The target is a bacterial polymer-forming cytoskeletal protein, or possibly one domain of it. Its binding site consists mainly of two loop regions, with neighbouring strand and helix residues. The binder is an antibody Fv, numbered sequentially along each chain. All structures and outcomes here are computational predictions, and none has been measured.

Target sequence: MAEFKLDGRMKVKTLKENFKNSFGATLRVYKSITCKGAFADENATLASIRAEGTKGGELVVKGNIKVGNFENKIAELYGIGVQVANADNSALADNDITISAAGK

Starting design: VH: QVQLVQSGAEVKKPGASVKVSCKASGYDFTNSVLHWVRQAPGQGLEWMGYIDLADGEAKYNEKFKGKATMTSDTSASTAYMELSSLRSDDTAVYYCAREKRRRQNGLAYWGQGTTVTVSS VL: DIVMTQSPSTLSASVGDRVTITCKASQSVYNQLAWYQQKPGKAPKLLISDASKLQSGVPSRFSGSGSGTEFTLTISSLQPDDFATYFCQQNGPSTATFGQGTKLEIK

In the starting design, which is the first lead, target Lys36 forms a salt bridge with heavy-chain Glu99, lies against heavy-chain Val33 and Tyr50, and hydrogen-bonds to light-chain Asn91 and the backbone of light-chain Gly92. Heavy-chain Arg102 and Arg103 extend the interface toward target Asn72 and Asn95, respectively.

## Mutant 1

What happens on changing heavy-chain histidine 35 to tryptophan, heavy-chain tyrosine 50 to aspartate and light-chain asparagine 91 to arginine?

Result: Computed binding goes down sharply. All three original residues sit by target Lys36, the histidine only grazing it. The mutant cannot be placed reliably, but added bulk and a positive arginine plausibly make the lysine's surroundings less hospitable.

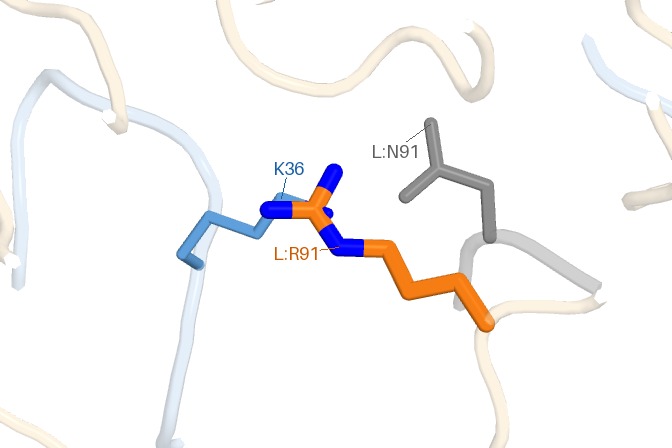
Light-chain asparagine 91 to arginine near target Lys36, overlaid on the lead's pose, with the old side chain gray, the new one orange and the target blue. Only one of the repeated predictions is pictured each time, with dashes for its possible hydrogen bonds; the description keeps to bonds found in a majority of the models.

## Mutant 2

How does the design respond to light-chain asparagine 31 to histidine, asparagine 91 to glutamine and proline 93 to glutamine?

Result: Predicted affinity is much lower. Originally, light-chain Asn31 rests on target Ala91, light-chain Asn91 bonds to target Lys36, and light-chain Pro93 pairs backbone to backbone with target Gly37. No dependable pose emerges, though a longer amide at position 91 could misalign its hydrogen bond.

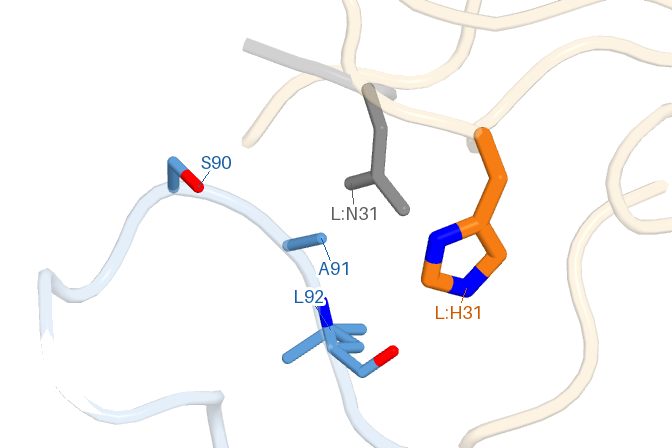
Light-chain asparagine 31 to histidine, with target Ser90, Ala91 and Leu92.

## Mutant 3

What follows from heavy-chain alanine 58 to threonine, glutamine 104 to asparagine and asparagine 105 to histidine?

Result: The set is predicted to be neutral and is not kept. Shortening heavy-chain residue 104 removes hydrogen bonds to target Gln83 and the Cys35 backbone. Heavy-chain His105 now bonds to that glutamine and lies against target Leu92, perhaps compensating. Heavy-chain position 58 makes no lasting contact either way.

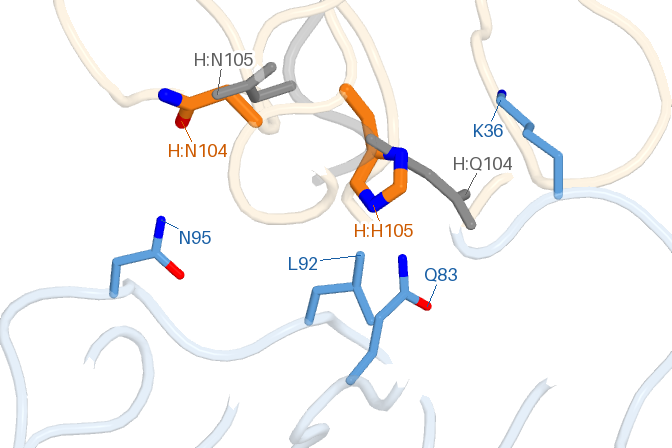
Heavy-chain glutamine 104 to asparagine and asparagine 105 to histidine near target Gln83 and Leu92, with the lead overlaid on the new pose.

## Mutant 4

What about heavy-chain asparagine 31 to arginine with light-chain proline 93 to histidine?

Result: Computed binding is essentially unchanged, and the current lead stays. The histidine keeps the backbone pairing with target Gly37, adds a hydrogen bond to that backbone, and meets target Tyr30 and Phe39. The arginine, like the asparagine, only brushes target Thr34. The contacts do not explain the lack of gain.

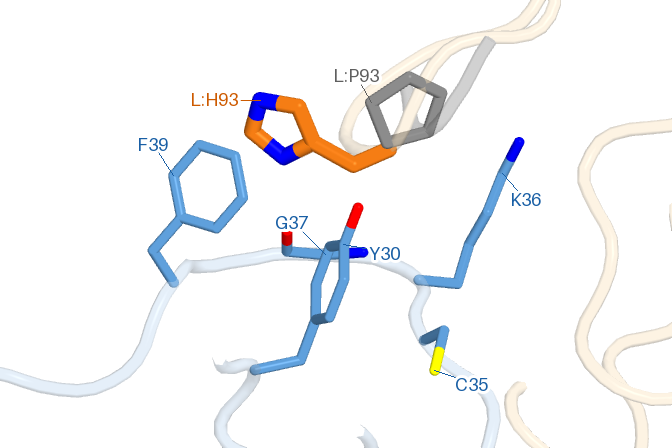
Light-chain proline 93 to histidine, with target Tyr30, Gly37 and Phe39.

## Mutant 5

What does a charge reversal, light-chain lysine 53 to glutamate, do?

Result: It is predicted to be deleterious. This CDR-L2 lysine has only marginal contact with target Asp94, and the mutant's placement is uncertain. Repulsion between carboxylates is a reasonable explanation, since charges interact without close packing.

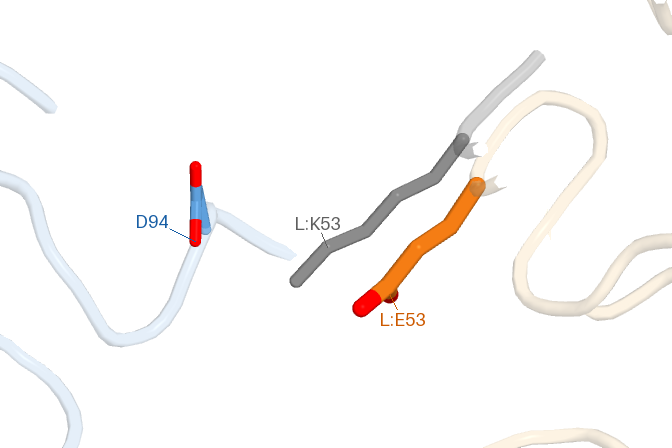
Light-chain lysine 53 to glutamate, with target Asp94.

## Mutant 6

How do heavy-chain arginine 103 to phenylalanine and light-chain glycine 92 to tyrosine fare?

Result: The modelled interface deteriorates severely, leaving no trustworthy pose. The arginine lies against target Leu92 and hydrogen-bonds to target Asn95 and the Ala93 backbone, bonds a phenyl ring cannot supply. Tyrosine may also crowd the spot where the glycine backbone meets target Lys36.

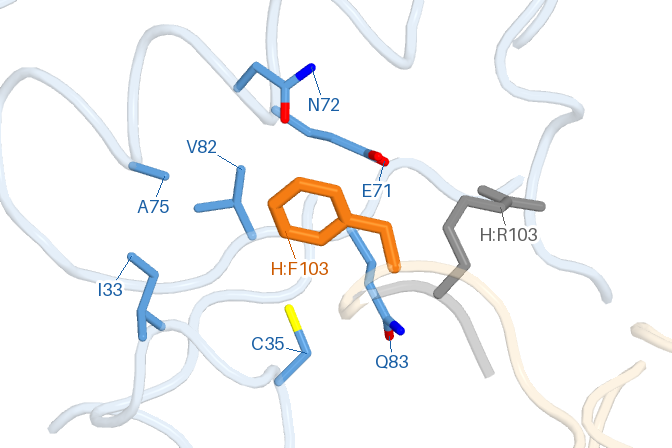
Heavy-chain arginine 103 to phenylalanine, with target Glu71, Asn72 and Gln83.

## Mutant 7

Does heavy-chain serine 32 to proline make a difference?

Result: Predicted affinity is far lower. The serine hardly reaches target Thr34, so direct contact explains little, and the mutant has no reliable pose. Proline restricts the backbone and lacks an amide hydrogen, so it may distort CDR-H1.

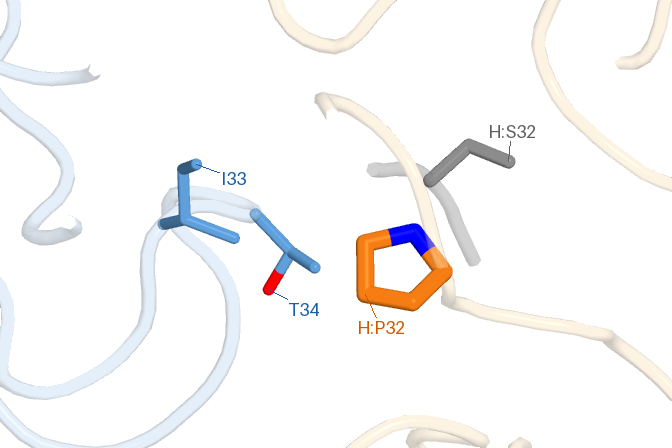
Heavy-chain serine 32 to proline, with target Ile33 and Thr34.

## Mutant 8

One residue along, what comes of heavy-chain valine 33 to tyrosine?

Result: This substitution is predicted to be strongly deleterious. Valine fits against target Thr34 and Lys36, whereas the tyrosine mutant finds no convincing placement. The space probably suits a compact side chain and cannot take a ring.

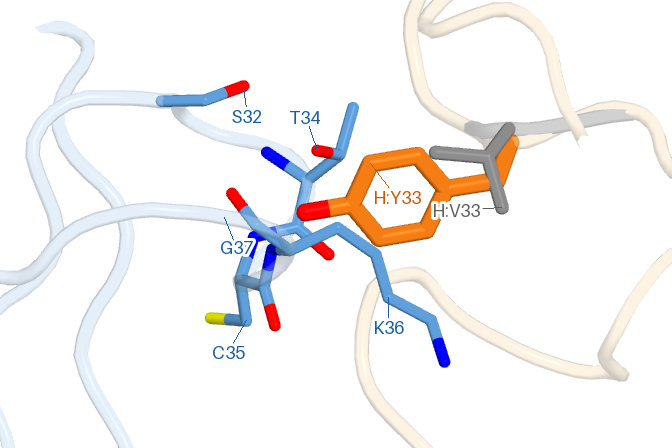
Heavy-chain valine 33 to tyrosine near target Thr34 and Lys36, overlaid on the lead's pose.

## Mutant 9

What if heavy-chain arginine 102 to tyrosine joins light-chain tyrosine 30 to asparagine and asparagine 31 to valine?

Result: Computed binding drops steeply. In the current lead, the arginine lies along target Ile33 and Thr34 and hydrogen-bonds to target Asn72, while the light-chain pair touches target Ser90 and Ala91. With both patches altered and the new pose uncertain, the cause cannot be assigned.

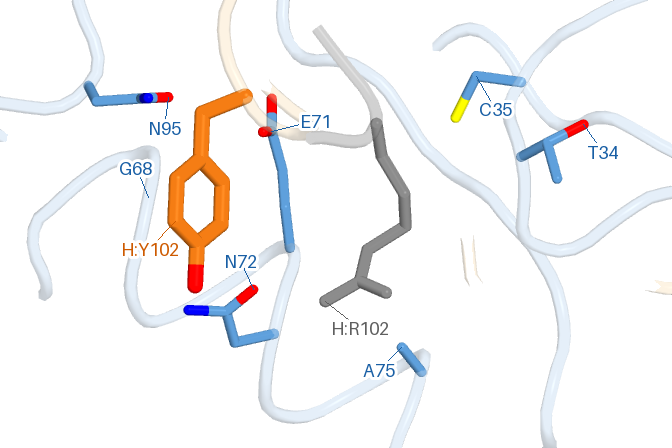
Heavy-chain arginine 102 to tyrosine near target Thr34 and Asn72, overlaid on the lead's pose.

## Mutant 10

Where does heavy-chain valine 33 to tryptophan take the design, alongside light-chain tyrosine 30 to serine and asparagine 91 to aspartate?

Result: Predicted affinity is much lower, and no clear pose forms. Aspartate could in principle pair with target Lys36, but serine offers target Ser90 less surface than tyrosine does. Tryptophan may also repeat the crowding suspected in mutant 8.

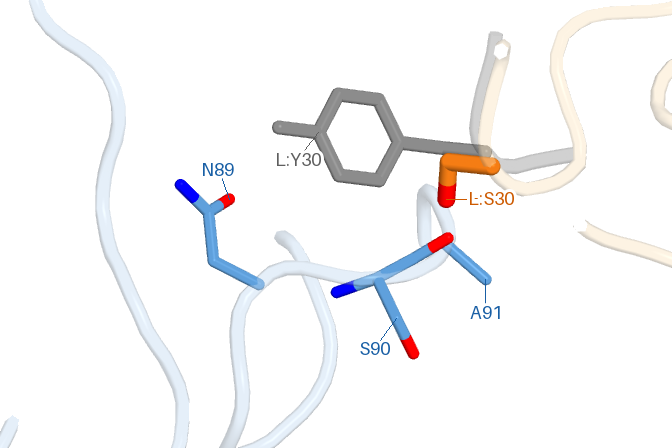
Light-chain tyrosine 30 to serine near target Asn89, Ser90 and Ala91, overlaid on the lead's pose.

## Mutant 11

What is the effect of one added methyl group, light-chain glycine 92 to alanine?

Result: Computed binding goes down. The backbone hydrogen bond to target Lys36 survives, so the contacts give no explanation. CDR-L3 may need a backbone shape that glycine adopts more easily, which would also fit mutant 6.

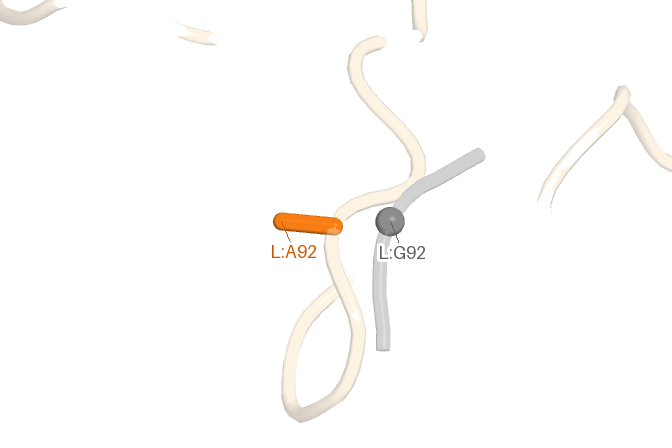
Light-chain glycine 92 to alanine, with no target residue near enough to draw.

## Mutant 12

How does heavy-chain arginine 101 to glycine combine with light-chain proline 93 to histidine?

Result: The modelled interface improves, and this mutant becomes the current lead. Histidine again adds packing with target Tyr30 and Phe39 and a bond to the target Gly37 backbone. Heavy-chain position 101 has no persistent contact before or after, though glycine might relax CDR-H3. The same histidine appears in the neutral mutant 4, and neither substitution is tested alone, so the credit belongs to the pair.

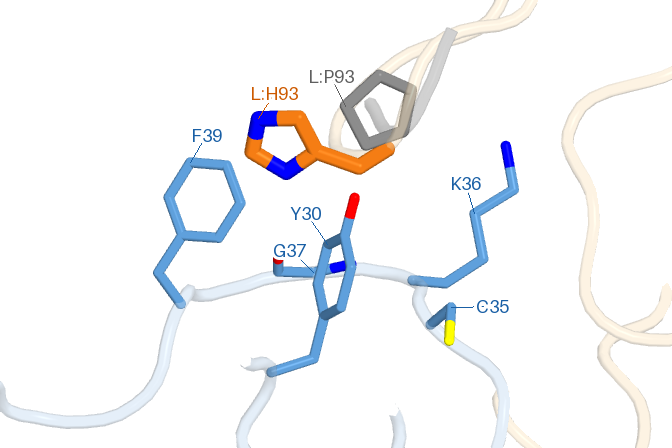
Light-chain proline 93 to histidine beside target Tyr30, Gly37 and Phe39.

## Mutant 13

On this background, what does light-chain tyrosine 30 to glutamate do?

Result: Predicted affinity is higher, and the substitution joins the current lead. Glutamate keeps contact with target Ser90, forms a salt bridge with target Arg28, and takes over packing against target Ala91 from light-chain Asn31. The charge pairing, unavailable to tyrosine, asparagine or serine, probably explains the gain.

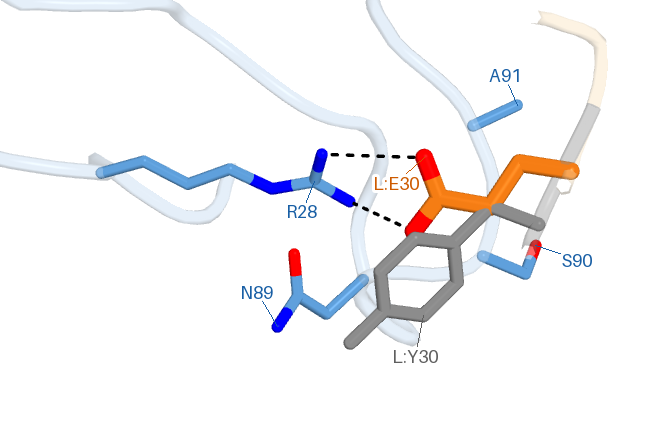
Light-chain tyrosine 30 to glutamate, with target Arg28, Ser90 and Ala91.

## Mutant 14

What happens with heavy-chain arginine 102 to serine and light-chain asparagine 91 to glutamate?

Result: The pair is predicted to be highly deleterious. Serine loses the arginine's hold on target Ile33, Thr34, Asn72 and Gln83, and heavy-chain Arg103 shifts from target Leu92, Ala93 and Asn95 toward Cys35 and Asn72. Despite its complementary charge, the glutamate only skims target Lys36, suggesting that geometry matters more there.

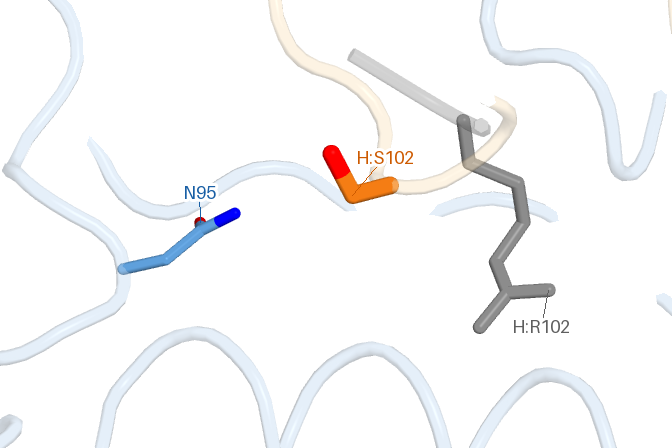
Heavy-chain arginine 102 to serine near target Asn95, with the lead overlaid on the new pose.

## Mutant 15

What do heavy-chain histidine 35 to tyrosine, heavy-chain arginine 102 to tyrosine and light-chain histidine 93 to tryptophan bring?

Result: The modelled interface deteriorates greatly. Heavy-chain Tyr35 gains a hydrogen bond to target Lys36, and heavy-chain Tyr102 touches target Ile33 and Ala75 but loses the bonds to target Asn72 and Gln83. Tryptophan gives up target Tyr30, Gly37 and Phe39, and heavy-chain Arg103 shifts again. These losses appear to outweigh the new contacts.

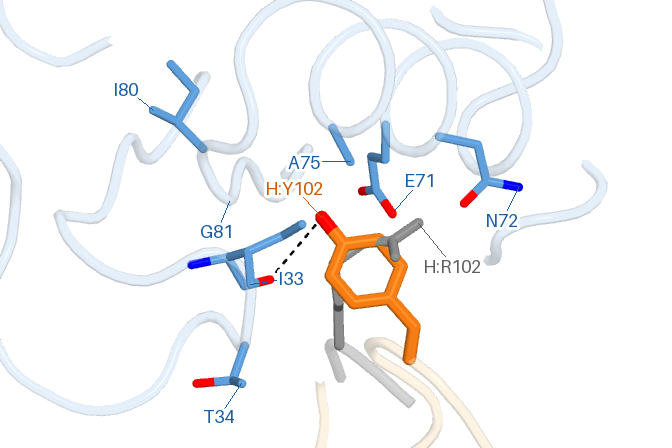
Heavy-chain arginine 102 to tyrosine, with target Ile33, Asn72 and Ala75.

## Mutant 16

How do heavy-chain glutamate 99 to asparagine, heavy-chain arginine 103 to leucine and light-chain asparagine 31 to methionine turn out?

Result: Computed binding falls a long way. The glutamate's salt bridge to target Lys36 disappears, as does the one the arginine makes with target Glu71 in the current lead. Leucine still touches target Glu71 but loses the bonds to target Ala93 and Asn95, and methionine finds no stable partner. Lost charge pairing is a likely cause.

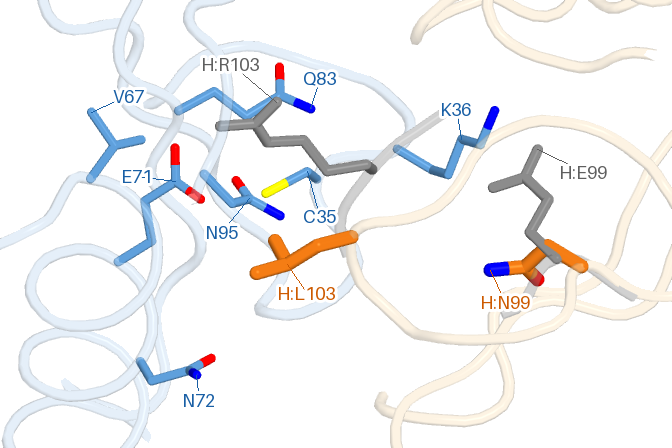
Heavy-chain arginine 103 to leucine and glutamate 99 to asparagine, with target Lys36, Glu71 and Asn95.

## Mutant 17

What comes of heavy-chain aspartate 55 to asparagine with light-chain serine 52 to threonine and serine 94 to leucine?

Result: The combination is predicted to be beneficial, and all three are kept. Leucine adds packing against target Gly37, and heavy-chain Arg102 gains contact with target Cys35. Heavy-chain residue 55 still only grazes target Ser32, and light-chain residue 52 remains unengaged. The added packing may help, but no substitution is isolated.

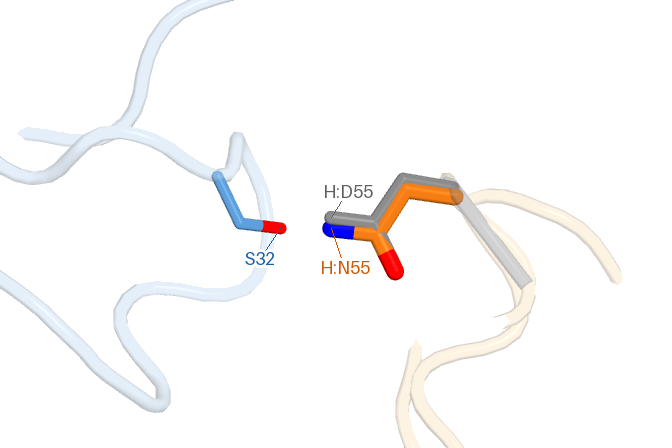
Heavy-chain aspartate 55 to asparagine, with target Ser32.

## What this target wants

Mutant 17 is the best design overall, with predicted binding far above the start. It carries heavy-chain Asn55 and Gly101 and light-chain Glu30, Thr52, His93 and Leu94.

Final design: VH: QVQLVQSGAEVKKPGASVKVSCKASGYDFTNSVLHWVRQAPGQGLEWMGYIDLANGEAKYNEKFKGKATMTSDTSASTAYMELSSLRSDDTAVYYCAREKGRRQNGLAYWGQGTTVTVSS VL: DIVMTQSPSTLSASVGDRVTITCKASQSVENQLAWYQQKPGKAPKLLISDATKLQSGVPSRFSGSGSGTEFTLTISSLQPDDFATYFCQQNGHLTATFGQGTKLEIK

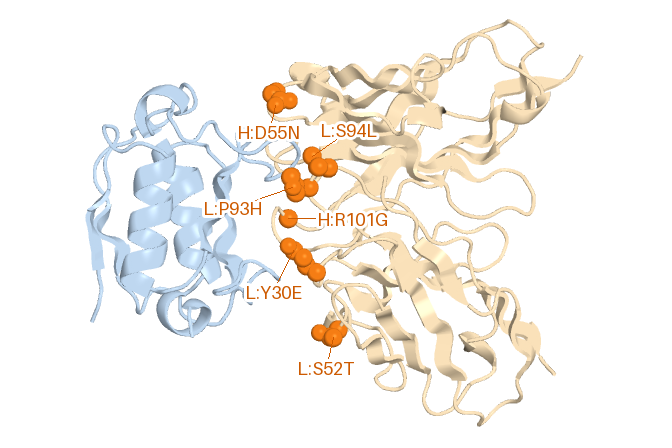
The whole final complex, with the target pale blue, the binder pale orange and side chains that differ from the start as orange spheres.

The predictions favor a close fit around target Lys36: compact Val33, aromatic Tyr50 and acidic Glu99 on the heavy chain, with the short amide of Asn91 and the backbone of Gly92 on the light chain. Nearby, heavy-chain Asp52 hydrogen-bonds to target Ser32 and Thr34. Arginines are favored at heavy-chain positions 102 and 103, combining packing with polar bonds to target Glu71, Asn72 and Asn95, although they are only ever replaced alongside other residues.

On the light chain, the models favor complementary charges, with Glu30 facing target Arg28 and Lys53 forming a salt bridge with target Asp94 in the final complex. Light-chain His93 and Leu94, each adopted as part of a combination, cover the patch around target Gly37.

The predictions argue against a large ring at heavy-chain position 33, proline at heavy-chain position 32, an acid at light-chain position 53 and a side chain at light-chain position 92. Every combination that replaces light-chain Asn91 also has much lower computed binding. Overall, they favor preserving the surroundings of target Lys36 while adding contacts beyond them.